Student: The target is a DUF4440 domain-containing protein from Sphingobium chungbukense: MADTAADDAAALLRRFQADFNAGHSDRMAGYYTTDFAAIVNGAAVDRAAYLQSVDQLLSAGFGEIRFETHLYRRLAPELVLVHGTTFIADPGGATHRSAFSIICAGGGPAMRFAQTHSSVPGVAP

The starting design is an 87-residue minibinder: MKKKEEKLNELAFRFLMEFLPVINTKDPEIFERKFSDFYQYAEDYSDEEIKEAVEKFVEKMKKNPELAKKFKELFEKYMEFRKKKKK

This is the structural model for those sequences.
């Protein structure tokens, strides 16, 4: 039997990628659960602050986001853990990467990001 | 093998990503902690390399000049922190 959780999470990432790359800032909040929270480079970040930084990146001209995923793990019927690398182009066209872990919650088209932990590589010497 | 330009660009991106989610906080302890974290990350870079990296990155952010200004102002505060830390 096919693992629909991985398919749902992959579809979520593809939809987010398309809207982000089209510059649809108004759609970004809908990708995150109401209780979403994050850790970014070791700092706890609430939903409002995280969404503000997404908007700021889009407003600055960041784009061409894409994901290379290397783990999908069902934690519960409507919870999927995803590990991967995010690639994004800065306004000058250079590509940057971040490692991430995301918990996706919900099913089918209702699935949203519930929690993320991300960091930029190269923290240690 | 990364080119020098790529390393400098990554340094500036890391600085941005350290502070962007917390850029509007009013808690000075958060900034001090983040400055300390970035100092460790950037320990092997010279002041000139870090300044070059950030200045070039700010020029790329012309579409959002408010963010670019905040980023530059924050970087100036970081460089003050860095000078005190190196004493």
């Amino acid at each position: 039997m096919a693992d629909t959780a991985a398919d749902d999470a992959a579809a979520l990432l593809r939809r987010f990628q398309a809207d982000f790359n089209a510059g649809h800032s108004d759609r970004m909040a809908g990708y995150y659960t109401t209780d979403f929270a994050a850790i970014v480079n070791g700092a706890a970040v609430d939903r409002a602050a995280y969404l503000q930084s997404v908007d700021q990146l889009l407003s600055a001209g960041f784009g061409e986001i894409r994901f290379e995923t290397h783990l999908y793990r069902r934690l519960a019927p409507e919870l999927v853990l995803v590990h991967g690398t995010t690639f994004i182009a800065d306004p000058g066209g250079a590509t940057h990467r971040s490692a991430f872990s995301i918990i996706c919650a919900g099913g089918g088209p209702a699935m949203r990001f519930a929690q993320t932990h991300s960091s930029v590589p190269g923290v240690a010497p | 093998m990364k080119k020098k330009e790529e390393k400098l660009n990554e340094l500036a991106f890391r600085f941005l990503m350290e502070f962007l989610p917390v850029i509007n906080t009013k808690d000075p302890e958060i900034f001090e902690r983040k400055f300390s974290d970035f100092y460790q990350y950037a320990e092997d870079y010279s002041d000139e390399e870090i300044k070059e990296a950030v200045e070039k990155f700010v020029e790329k952010m012309k579409k959002n000049p408010e963010l670019a200004k905040k980023f530059k102002e924050l970087f100036e505060k970081y460089m003050e922190f860095r000078k005190k830390k190196k004493k």

How does it sit on the target?

Tutor: All structures and outcomes here are computed, with no experiment behind them. The binder's first helix supplies most contacts. Its F13 nestles among target F62, I88, H96 and V120, its L20 lies against target S53, Q56 and L57, and its P21 meets target V40 and V45. From helix 2, binder K34 hydrogen-bonds to the target's N41 backbone, while from helix 3, binder K60 forms a salt bridge with target D90.

Student: Does F57K make the binder bind better?

Tutor: No, it is predicted to bind worse. In helix 3, F57 rests against target F62 and D90. Lysine instead forms a salt bridge with D90 and a hydrogen bond to target H96, but binder K60 loses its own bridge. The variant seems to give up aromatic packing merely to move a charge pair.

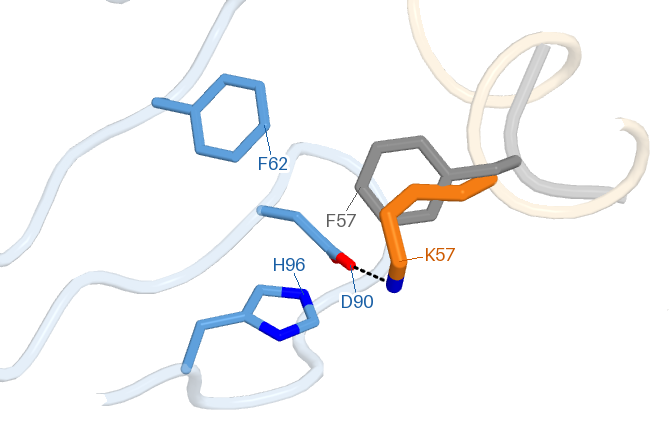
F57K beside target F62, D90 and H96, with the old side chain gray, the new one orange and target residues blue. Only one of the repeated predictions is pictured each time, with dashes for its possible hydrogen bonds; only those that persist from model to model count as bonds in the text.

Student: Should F13I+L16A+Y41W be considered a downgrade from the starting design?

Tutor: Yes, a large predicted downgrade. Originally, binder F13 and L16 share target F62, and Y41 in helix 2 touches target G122 and V123. The variant cannot be placed reliably, so lost packing around F62 is only a possible explanation.

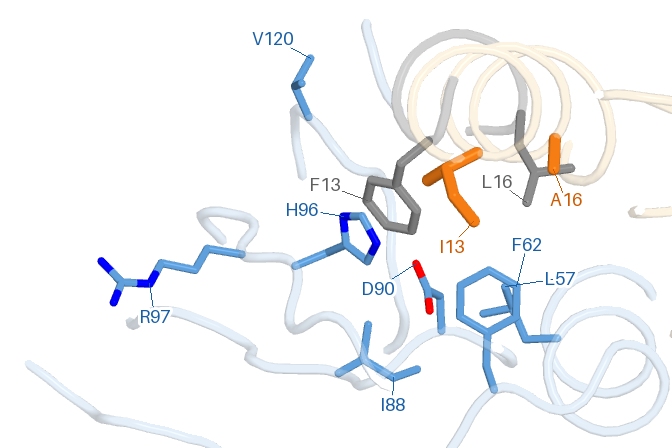
F13I and L16A with target L57, F62, I88, H96 and V120.

Student: Is weaker binding expected from F13N+P21A+L67V?

Tutor: Yes, weaker binding is expected. Asparagine at 13 hydrogen-bonds to target H96 but abandons F62, I88 and V120. Binder A21 and V67 keep their predecessors' partners, which points toward the missing ring as the cause without isolating it.

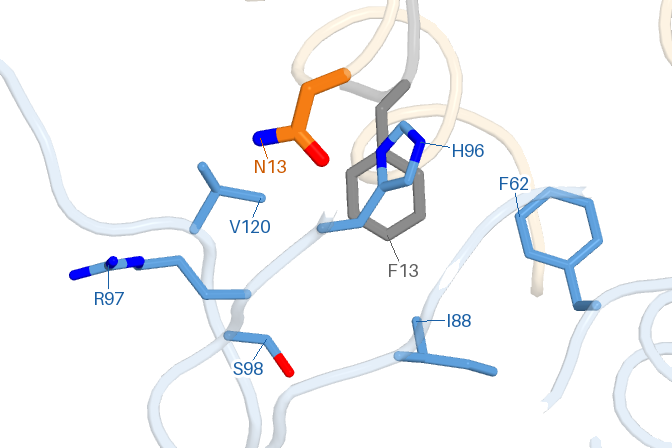
F13N with target F62, I88, H96 and V120.

Student: Is it true that R14F binds more poorly?

Tutor: No, modelled binding is comparable. Both side chains reach from helix 1 to target V120. Arginine's hydrogen bond to that residue's backbone disappears, apparently at little net cost. The starting design remains the best design so far.

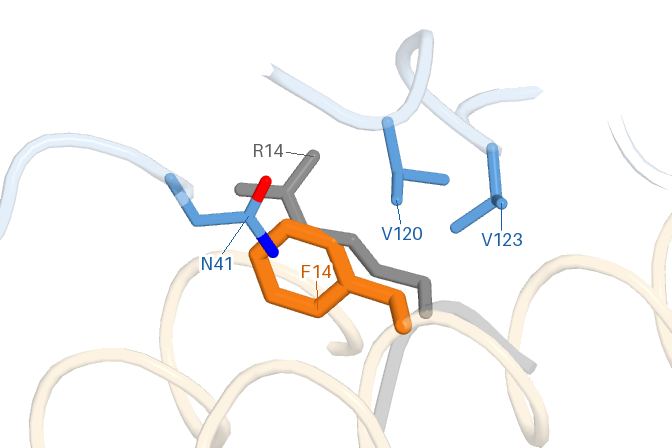
R14F with target N41, V120 and V123.

Student: Is F13N+K34H+K60N harmful or helpful to the complex?

Tutor: Harmful, in the prediction. Binder N13 hydrogen-bonds to target H96 and the R97 backbone, but leaves F62 and I88. Histidine at 34 trades the bond to target N41 for contact with A43, and asparagine at 60 loses the salt bridge to target D90. Any of these losses could contribute.

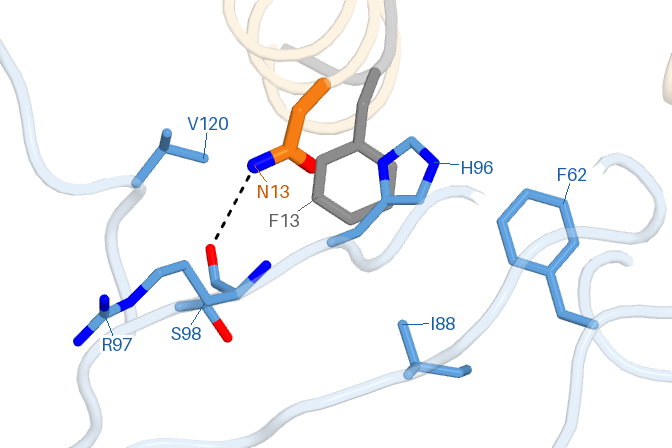
F13N with target F62, I88, H96, R97 and V120.

Student: Does F13H+M17D+L67F improve binding?

Tutor: No, predicted binding is far worse, and no dependable arrangement emerges. Binder F13 and M17 originally both touch target V120, while L67 in helix 4 meets target Q56. Putting a polar ring and a charge against a hydrophobic patch is plausibly costly.

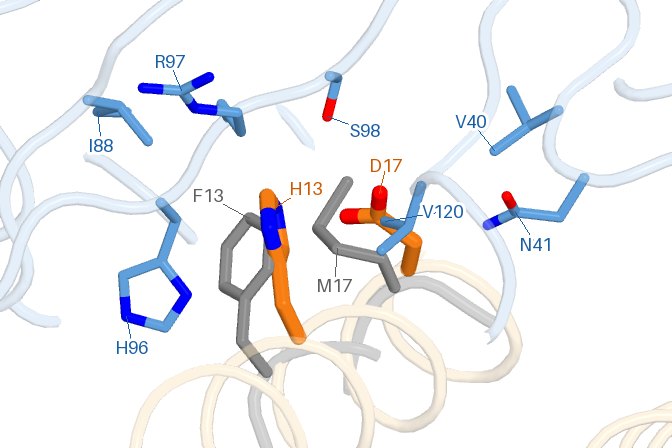
F13H and M17D with target V40, I88, H96 and V120.

Student: Is L16T+K60W+N64V a downgrade?

Tutor: No, a predicted upgrade. Tryptophan at 60 gives up the salt bridge but spreads over target F62, D90 and P91, while binder T16 and F57 no longer reach F62. In the loop, V64 keeps asparagine's contacts with target S59 and A60. The broad ring may suit this surface, though the three substitutions cannot be separated. All carry forward into the best design so far.

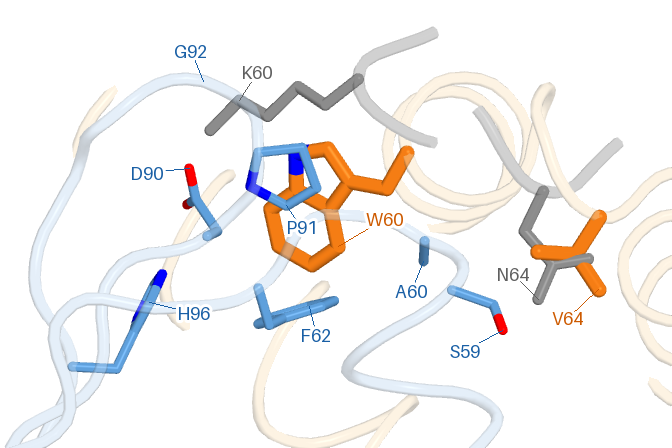
K60W and N64V with target S59, A60, F62, D90 and P91.

Student: Would you expect L20N+M61V to bind less well than that new design?

Tutor: Yes, weaker binding is predicted. Asparagine at 20 hydrogen-bonds to target S53 but loses leucine's contacts with Q56 and L57. Position 61, in helix 3, still meets target A60. The new bonds may not repay the cost of taking an amide out of water.

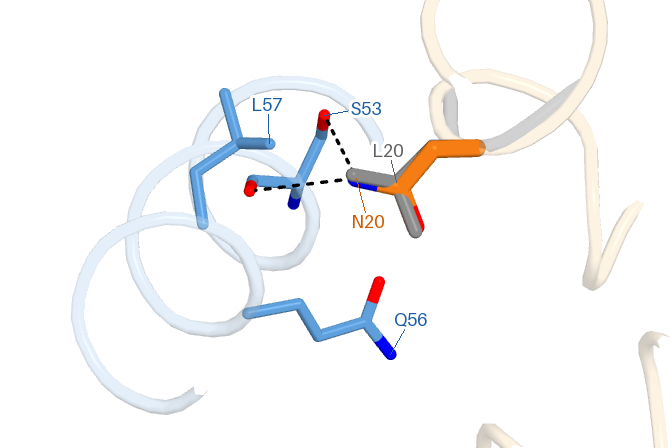
L20N with target S53, Q56 and L57.

Student: A colleague thinks L20I+K63L binds more poorly. Is that so?

Tutor: Yes, the prediction agrees. Isoleucine keeps target S53 and Q56 but loses L57, and binder loop position 63 stops grazing target S59 and A60. Binder R14 also loses its bond to the target's V120 backbone. No single cause stands out.

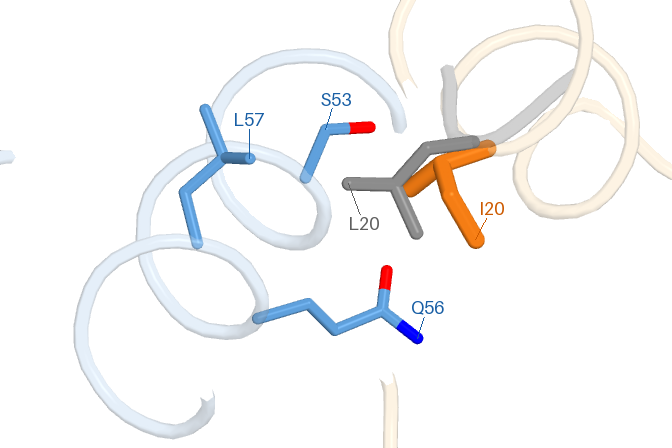
L20I with target S53, Q56 and L57.

Student: Does F13S help or harm?

Tutor: It severely harms the modelled complex, leaving no trustworthy placement. This substitution comes alone, so position 13 is responsible. Small, polar serine presumably cannot fill the space among target F62, I88, H96 and V120.

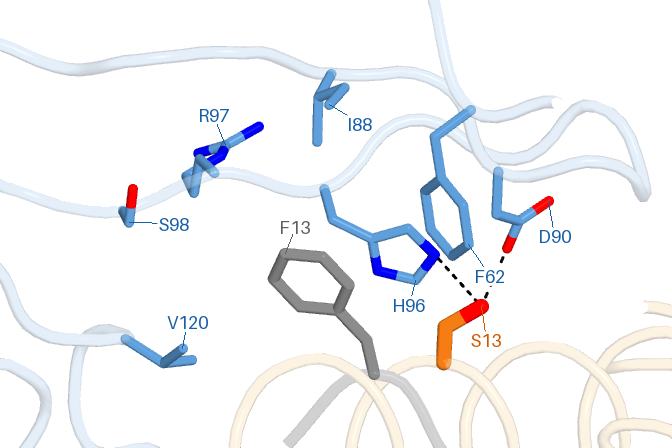
F13S with target F62, I88, H96 and V120.

Student: Does K2D+M61L bind better?

Tutor: No, it is computed to bind worse. Binder position 2 has no lasting target contact either way, and leucine at 61 only brushes target A60, where methionine rests against it. That looser fit may matter, as may the loss of binder R14's bond to target V120.

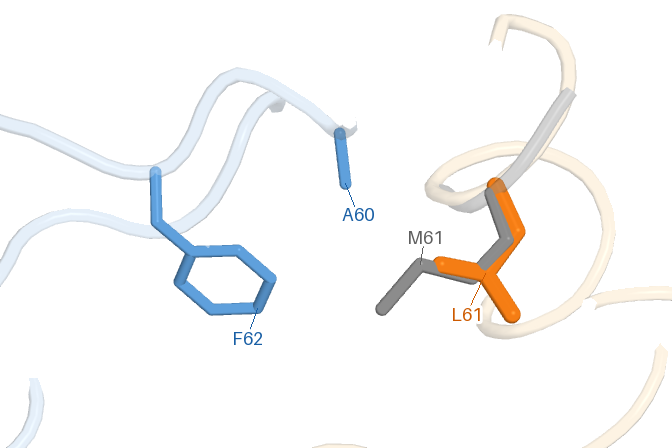
M61L with target A60 and F62.

Student: Should F13I alone count as a downgrade?

Tutor: Yes, a large one in the prediction. Isoleucine still touches target F62 and H96 but misses I88 and V120. Being hydrophobic seems insufficient here: spanning the whole pocket probably takes the reach of phenylalanine's flat ring.

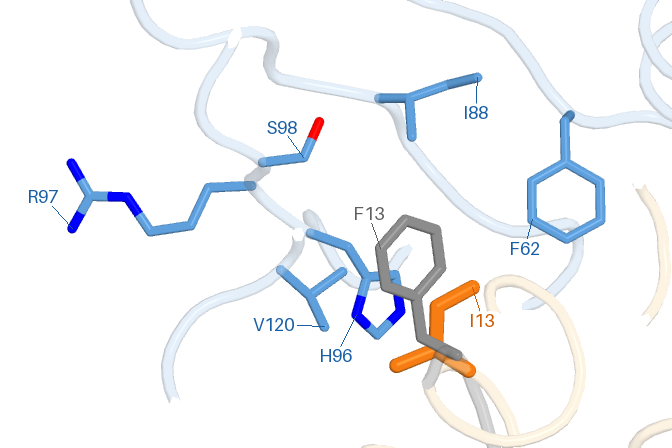
F13I with target F62, I88, H96 and V120.

Student: Is weaker binding expected with E18D?

Tutor: No, better binding is expected. In helix 1, glutamate simply leans on target N41, whereas aspartate hydrogen-bonds to it. Being one carbon shorter likely positions the same charge better against the amide. D18 joins the best design so far.

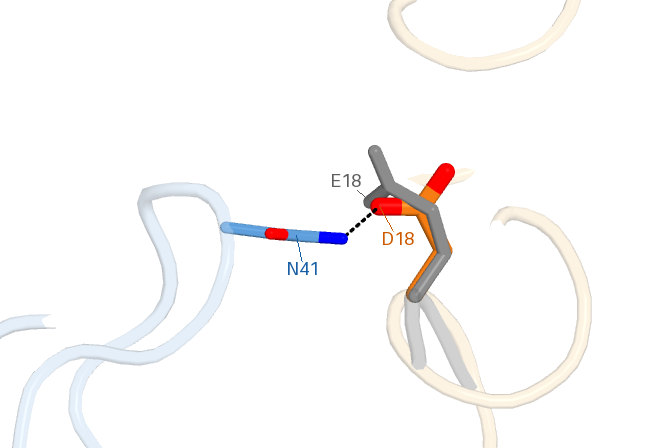
E18D with target N41.

Student: Is it true that L20Q+K34T+Y45M binds more poorly?

Tutor: Yes, according to the prediction. Glutamine at 20 hydrogen-bonds to target S53 and Q56 but leaves L57, and binder loop position 45 loses a faint contact with target V123 and A124. Target N41 also loses its bonds from both binder 34 and D18, which may outweigh the new ones.

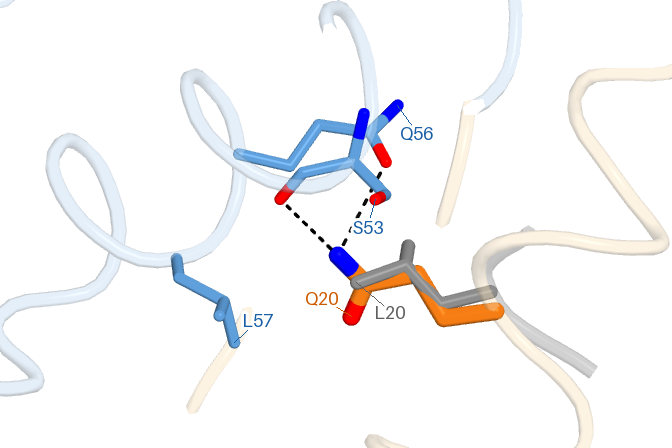
L20Q with target S53, Q56 and L57.

Student: Is L20V+K62A harmful or helpful?

Tutor: It is predicted to help, and both substitutions are kept. Valine retains target S53 and releases L57, while binder position 62 has no stable contact before or after. Elsewhere, binder T16, I30 and V64 gain contacts with target F62, A44 and Q56, respectively. A compact side chain at 20 may let the binder settle more snugly.

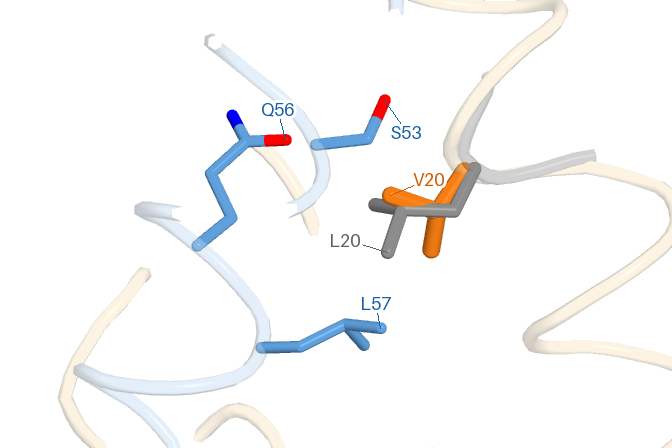
L20V with target S53, Q56 and L57.

Student: Does D37N strengthen binding?

Tutor: No, computed binding falls. Neither residue at this helix 2 position steadily touches the target. Binder T16 loses target F62, and binder N24 loses target A49 and S53, but the contacts do not explain why removing the charge does this.

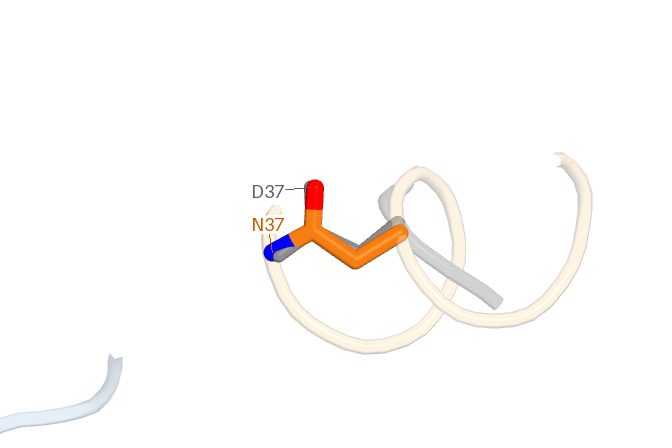
D37N, with no target residue close enough to show.

Student: Is N9F+P21L a step down?

Tutor: Yes, a large predicted step down, with no reliable placement on the target. Beforehand, binder N9 in helix 1 only skims target D90, A94 and H96, while P21 fits against target V40 and V45. Both replacements are bulkier and could crowd the interface, but neither can be singled out.

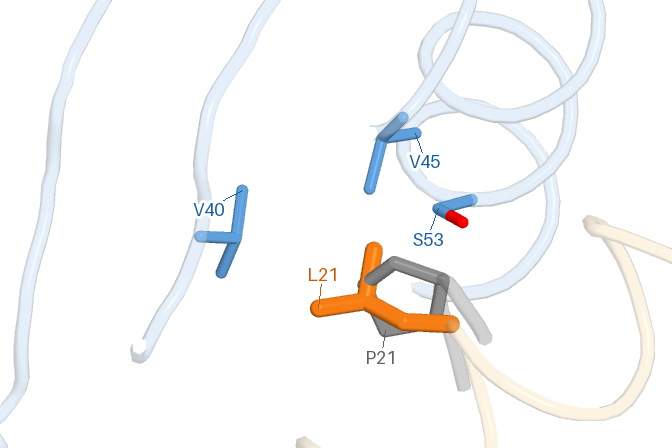
P21L with target V40, V45 and S53.

Student: Would you expect K7R+V64S+A68L to bind less well?

Tutor: No, comparable binding is expected, and the variant is not kept. Binder position 7 lets go of target P125, position 64 lets go of target Q56, S59 and A60, and position 68 in helix 4 stays out of contact. Gains elsewhere, including binder V20 against target Q56, may compensate.

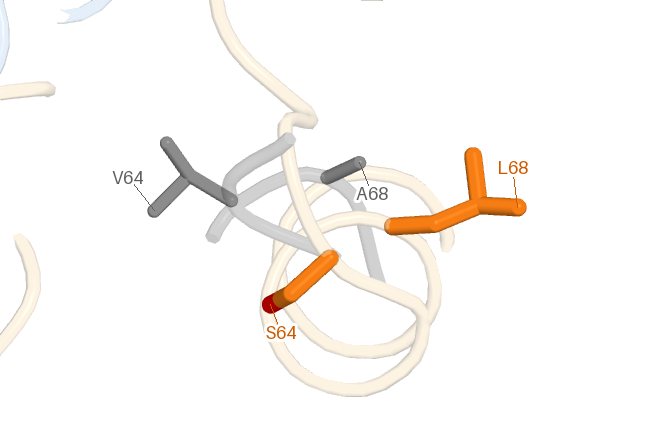
V64S and A68L, with the old binder laid onto the new pose and no target residue close enough to show.

Student: Is my colleague's hunch that N9R+I30K binds more poorly borne out?

Tutor: No, it is predicted to bind more strongly, and both substitutions carry forward. Arginine at 9 rests against target A94, which asparagine only grazes. In helix 2, lysine at 30 keeps isoleucine's contact with target A44, and binder T25 gains target A49. The long side chains may pack with their carbon stems while leaving their charges in water, though their separate effects are unknown.

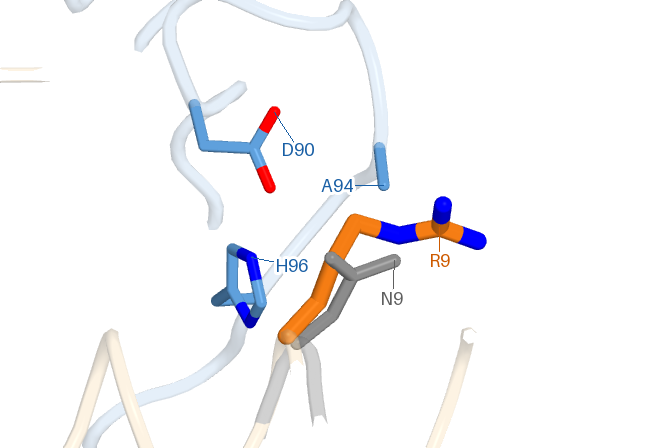
N9R with target D90, A94 and H96.

Student: Which design is best overall?

Tutor: That one, which combines N9R+L16T+E18D+L20V+I30K+K60W+K62A+N64V. Its interface is modelled with confidence, and it is predicted to bind far better than the start. Its sequence is: MKKKEEKLRELAFRFTMDFVPVINTKDPEKFERKFSDFYQYAEDYSDEEIKEAVEKFVEWMAKVPELAKKFKELFEKYMEFRKKKKK

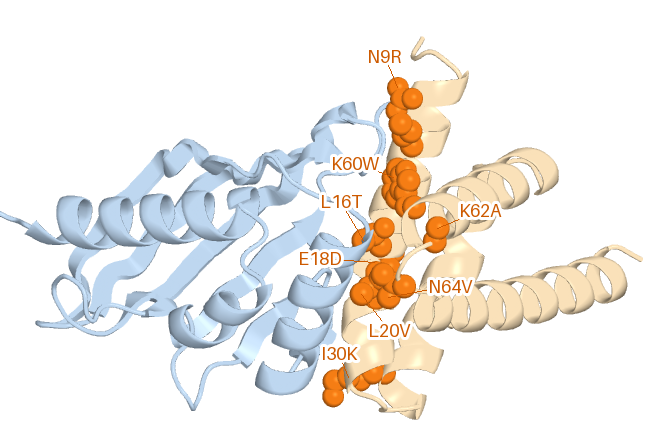
The final complex, with the target pale blue, the binder pale orange and the side chains that differ from the start as orange spheres.

Student: So what does this target want from a binder?

Tutor: Above all, the predictions favor phenylalanine at binder position 13, spanning target F62, I88, H96 and V120. Along the same helix, they favor keeping M17 and P21 against the target's valines, a short aspartate at 18 to hydrogen-bond with target N41, and a compact, nonpolar valine at 20. Binder N24 and K34 supply further hydrogen bonds. Tryptophan at 60, over target F62, D90 and P91, and long basic side chains at 9 and 30 also appear suitable, although each, like V20, arrives together with other substitutions.

The predictions argue most firmly against replacing binder F13 with a smaller or polar residue. Variants with a charge at 17 or 57, an amide at 20 or leucine at 21 also fare worse, as does removing the charge at 37. A new hydrogen bond or salt bridge often seems a poor trade when it costs nonpolar packing.